Scientist: The starting design is a nanobody against an SCP2 domain-containing protein from Bacillota.

The target sequence, possibly one domain of that protein, is: MTFQEYFQQVKDRFMGADISNVADPTRIQINITGEAAGTFYVEIKGGKLSIEPYDYHDRDVEITISDQNFWKIVEKKLDPVAAFTFGKLKAQGDLGKALELKKLLK

The starting nanobody is: QWQLVESGGGLVQAGGSLRLSCTASGFTSPIYAMGWYRQTAGNEREWVAFILDDGDTSYADSVKGRFTISRDNAKNTVYLQMNSLKPEDTAVYYCATLVSENNIGVAYWGQGTPVTVSS

How does it sit on the target?

Colleague: All structures and binding outcomes here are computed, not measured. Numbering runs sequentially along each chain, with no antibody scheme.

The binder's framework residues Y37, R45, W47 and W109 cover a patch formed by target D79 and the helical A82, T85 and F86. In CDR2, F50 lies against target V81 and A82, while D54, D56 and S58 pair with target K103, K106 and K102, respectively. Y32 in CDR1 and L98 and S100 in CDR3 gather around target L95, and the CDR3 backbone hydrogen-bonds to target A91 and G93. This design is our first reference, meaning the best so far, on which each round builds.

Scientist: With S100->Y, does the binder become less sticky toward the target?

Colleague: Yes, it is predicted to be far less sticky. The small CDR3 serine rests against target L95, and with tyrosine there is no reliable bound structure. The ring may be too large for that space.

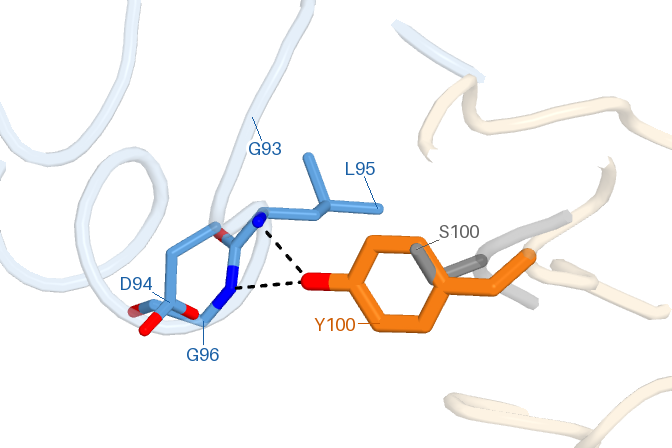
Binder S100->Y near target G93, D94, L95 and G96, with the old side chain gray, the new one orange and target residues blue. Each close-up shows one of several predicted models, with close polar atoms joined by dashes; the text counts only contacts that most of the models share.

Scientist: Does L98->M + G105->P show enhanced affinity over the reference?

Colleague: No, predicted affinity is diminished. In CDR3, L98 contacts target F84 and L95, and G105 makes the backbone hydrogen bond to target A91. The variant's placement is uncertain. Proline lacks an amide hydrogen and could disrupt that pairing, but methionine may contribute too.

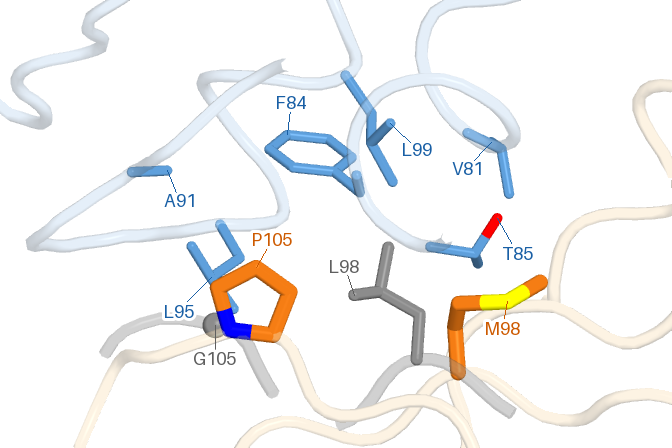
Binder L98->M + G105->P, with target F84, A91 and L95 among the surrounding residues.

Scientist: Is binding preserved with Y32->L?

Colleague: No, modelled binding is reduced. The CDR1 tyrosine spans target L95, G96 and L99, while the leucine variant finds no dependable fit. Hydrophobicity alone seems insufficient here.

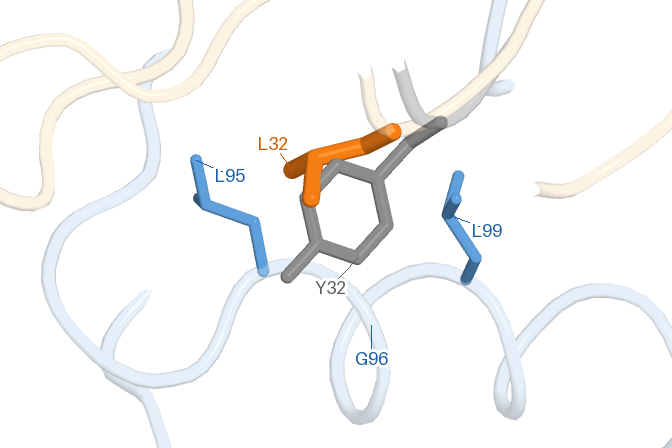
Binder Y32->L beside target L95, G96 and L99.

Scientist: Is L98->K + S100->F better, worse or the same as the reference?

Colleague: Far worse, by prediction. Both original CDR3 residues touch target L95, and the variant cannot be placed with confidence. A charge against nonpolar surface and a ring in a small residue's place are both plausible causes.

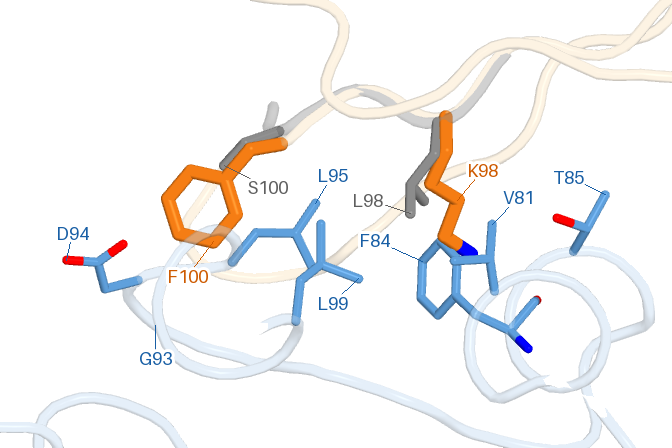
Binder L98->K + S100->F, laid onto the reference pose near target F84 and L95.

Scientist: If we introduce L98->K alone, should we expect improvement?

Colleague: No, expect a steep decline, again without a trustworthy pose. Lysine is therefore damaging by itself, probably because target F84 and L95, which suit leucine, cannot compensate a charged group for losing its surrounding water.

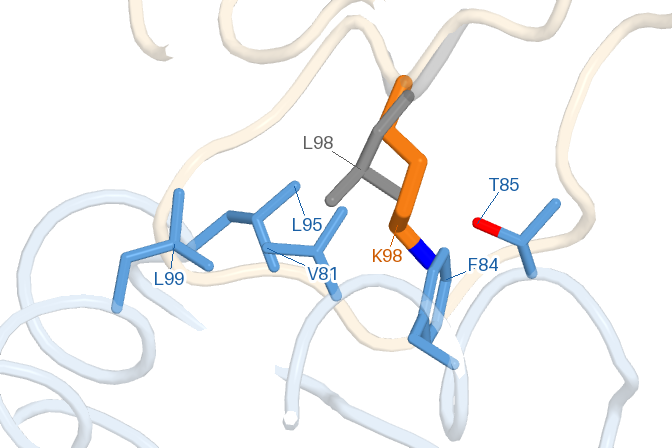
Binder L98->K, overlaid on the reference pose beside target V81, F84, T85 and L95.

Scientist: With I104->V, does the binder become less sticky?

Colleague: No, it is computed to be about equally sticky. Either CDR3 side chain only grazes target A91 and Q92, so losing one carbon probably matters little. The reference keeps isoleucine.

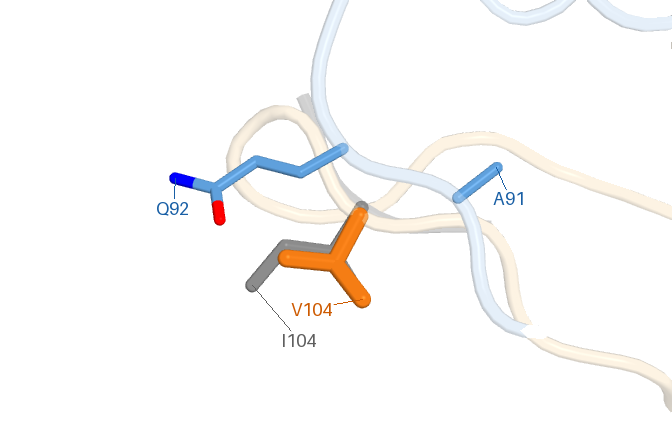
Binder I104->V next to target A91 and Q92.

Scientist: Does A96->H enhance affinity over the reference?

Colleague: No, predicted affinity is greatly diminished. Binder A96, at the base of CDR3, only brushes target T85, yet histidine leaves the binding arrangement unresolved. A light contact need not mean there is room for a ring.

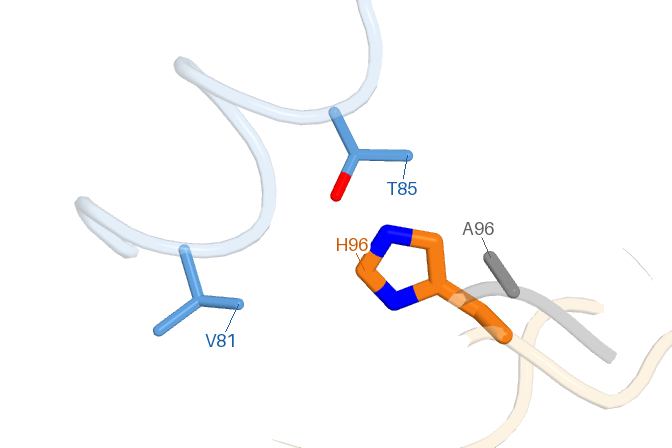
Binder A96->H near target V81 and T85.

Scientist: Is binding preserved with S100->H + G105->V?

Colleague: No, it is sharply reduced in the prediction. With no credible pose, the fate of these CDR3 contacts with target L95 and A91 is unknown. Another ring at binder position 100 is suspect, given the tyrosine result, but valine's share cannot be separated.

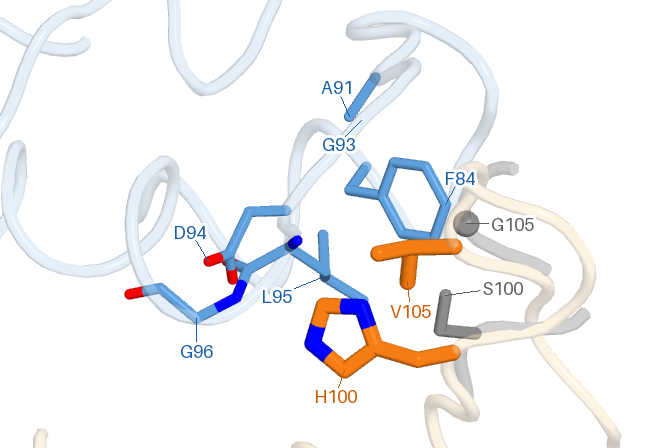
Binder S100->H + G105->V, superimposed on the reference pose near target F84, A91, G93 and L95.

Scientist: Is S58->D + G105->L better, worse or the same for binding?

Colleague: Better, as modelled, and it becomes the reference. In CDR2, serine's hydrogen bond to target K102 becomes a salt bridge, although the aspartate also sits near the like-charged target D79. In CDR3, leucine keeps the backbone bond to target A91 and adds packing against target F84, A91 and L95, which glycine has no side chain to supply.

Elsewhere, binder F50 trades target A82 for D79, and binder L52 and I104 pick up target V81 and Q92, respectively. Either mutation, or both, could explain the gain.

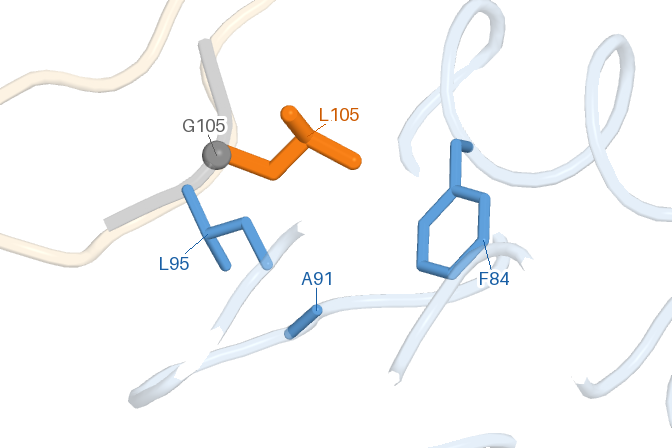
Binder G105->L beside target F84, A91 and L95.

Scientist: If we introduce F50->A, should we expect the binder to improve?

Colleague: Yes, a large improvement is expected, and the mutation is carried forward. The CDR2 phenylalanine contacts target D79, V81 and K102, whereas alanine touches only V81. Binder L98 now reaches V81 too, while the contacts just gained by binder L52 and I104 disappear. The contacts alone don't explain so large a gain. Perhaps the ring crowds two charged target residues, and a methyl group is enough to meet the valine.

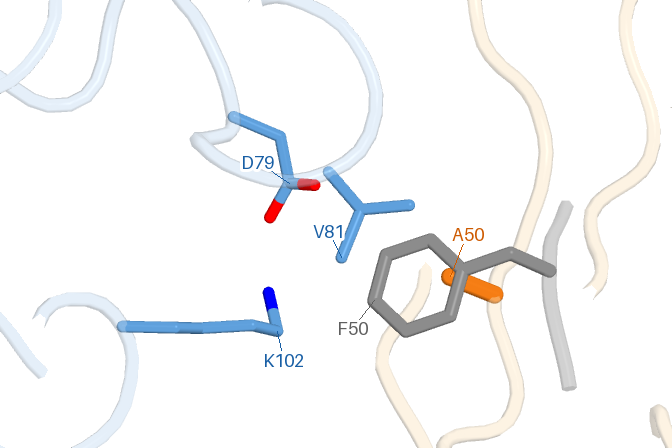
Binder F50->A with target D79, V81 and K102.

Scientist: With Y32->H + I104->P, does the binder become less sticky than this new reference?

Colleague: Yes, much less sticky in the prediction. Binder Y32 lies on target L95 and G96, and binder I104 skims target A91, Q92 and L95. The variant has no convincing placement. Histidine may pack less well, or proline may distort the CDR3 backbone between its hydrogen bonds to the target.

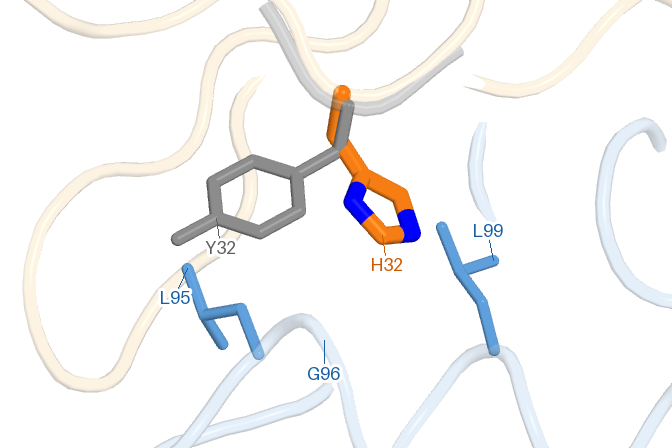
Binder Y32->H, laid onto the reference pose beside target L95, G96 and L99.

Scientist: Does L52->M + D54->Q show enhanced affinity?

Colleague: No, computed affinity is diminished. In CDR2, methionine retains leucine's contacts with target L99 and K102. Neutral glutamine loses the salt bridge to target K103, and the one between binder D56 and target K106 also goes. Lost charge pairing is the likelier cause, though this round doesn't isolate it.

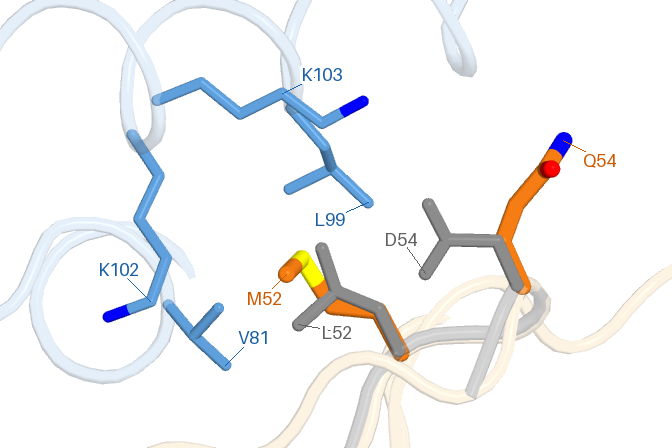
Binder L52->M + D54->Q near target V81, L99, K102 and K103.

Scientist: Is binding preserved with A33->F + L98->E?

Colleague: No, predicted binding is heavily reduced. A33 in CDR1 sits against target V81, and L98 in CDR3 now meets target V81, F84 and T85. The variant's contacts can't be assigned reliably. Glutamate may suffer as lysine seems to on this largely nonpolar patch, and phenylalanine may add crowding.

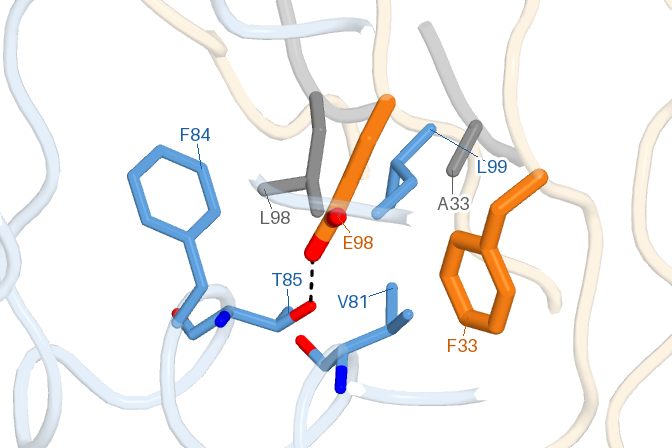
Binder A33->F + L98->E with target V81, F84, T85 and L99.

Scientist: Is Y32->E + D58->L better, worse or the same as the reference?

Colleague: Far worse, as computed, with no well-defined complex. Leucine cannot form binder D58's salt bridge to target K102, and glutamate puts an acid where tyrosine covers target L95 and G96. Either could be costly.

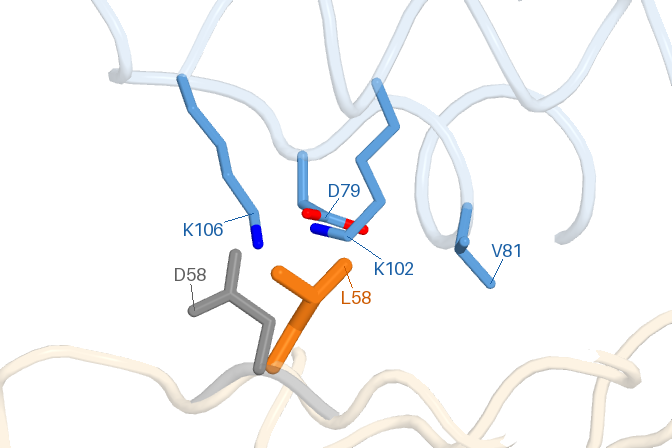
Binder D58->L, overlaid on the reference pose near target D79, V81, K102 and K106.

Scientist: If we introduce A96->Q, should we expect improvement?

Colleague: No, expect a large decline. The binder's alanine makes only glancing contact with target T85, and the glutamine variant's position is uncertain. Since flexible glutamine and aromatic histidine both fare badly, size looks like the constraint at the base of CDR3.

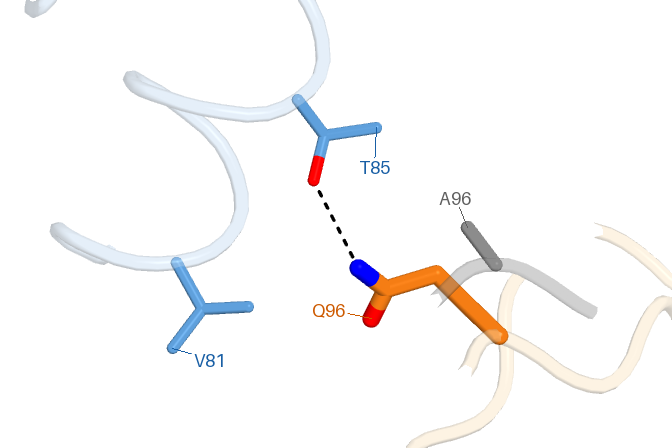
Binder A96->Q beside target V81 and T85.

Scientist: With Y32->D + N103->L, does the binder become less sticky?

Colleague: Yes, it is modelled as far less sticky. The short CDR1 aspartate gives up tyrosine's packing against target L95 and G96 and scarcely reaches target L99. In CDR3, L103 keeps the backbone bond to target G93, but L105 loses its bond to target A91. Both losses may matter, and neither mutation can be blamed alone.

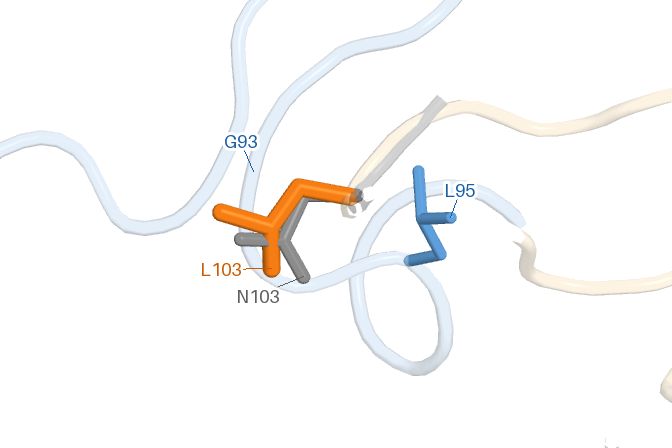
Binder N103->L near target G93 and L95.

Scientist: Does Y32->R + L105->A show enhanced affinity over the reference?

Colleague: Yes, predicted affinity is enhanced, and this becomes the reference. In CDR1, arginine keeps contact with target L95, perhaps through its long hydrocarbon stem, though not with target G96. In CDR3, alanine retains both the packing against target F84 and L95 and the backbone bond to target A91, so leucine's bulk appears unnecessary.

Binder L98 and S100 regain target L95, while L98 leaves target V81 and T85, and binder D54 comes near the like-charged target E100. A closer fit around target L95 may outweigh those costs, but the credit belongs to the pair.

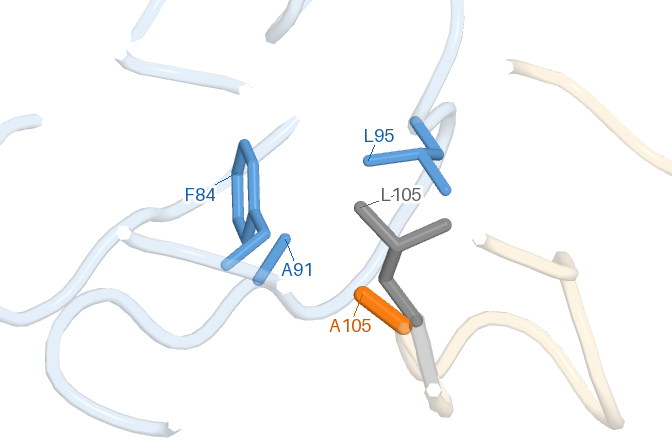
Binder L105->A with target F84, A91 and L95.

Scientist: Is binding preserved with N103->S + I104->V?

Colleague: Yes, essentially preserved in the prediction, so the reference stays. In CDR3, serine keeps asparagine's packing and backbone bond with target G93. Isoleucine grazes target A91, and valine grazes both A91 and Q92. This stretch seems to bind mainly through its backbone.

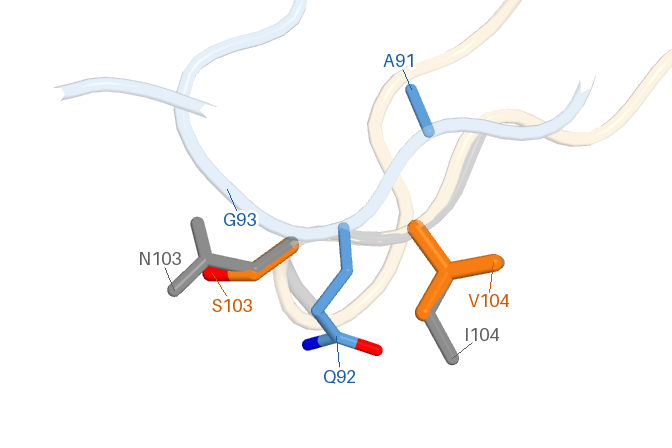
Binder N103->S + I104->V beside target A91, Q92 and G93.

Scientist: Which design comes out best overall?

Colleague: The one that differs from the start by Y32->R + F50->A + S58->D + G105->A. It is predicted to bind far better than the starting design, and its interface is modelled with confidence.

Its sequence is: QWQLVESGGGLVQAGGSLRLSCTASGFTSPIRAMGWYRQTAGNEREWVAAILDDGDTDYADSVKGRFTISRDNAKNTVYLQMNSLKPEDTAVYYCATLVSENNIAVAYWGQGTPVTVSS

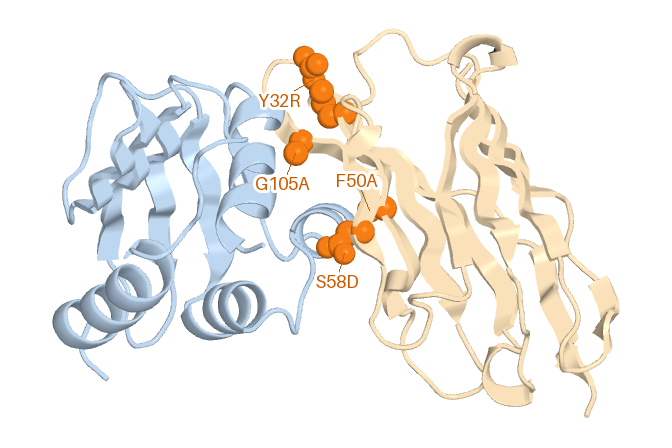
The whole final complex, with the target pale blue, the binder pale orange and side chains that differ from the start as orange spheres.

Scientist: What does this target want from a binder?

Colleague: The predictions favor compact, mostly nonpolar packing against target V81, F84 and L95, supplied by binder A33, A50, L98 and A105. Alanine in place of phenylalanine at binder position 50 is the only gain traced to a single mutation. At binder position 32, tyrosine or arginine reaches target L95, though arginine is seen only alongside A105.

They also favor acidic binder residues at 54, 56 and 58 facing target K103, K106 and K102, and backbone hydrogen bonds from binder 103 and 105 to target G93 and A91. Binder 103 and 104 tolerate conservative changes. The framework's Y37, R45, W47 and W109 cover the patch around target A82, T85 and F86, although no round tests them.

On the binder, the predictions argue against bulk at 96, rings at 100, charge at 98 and leucine at 32. With less certainty, because those mutations come in pairs, they also disfavor acids at 32, proline at 104 or 105, and removing the CDR2 salt bridges.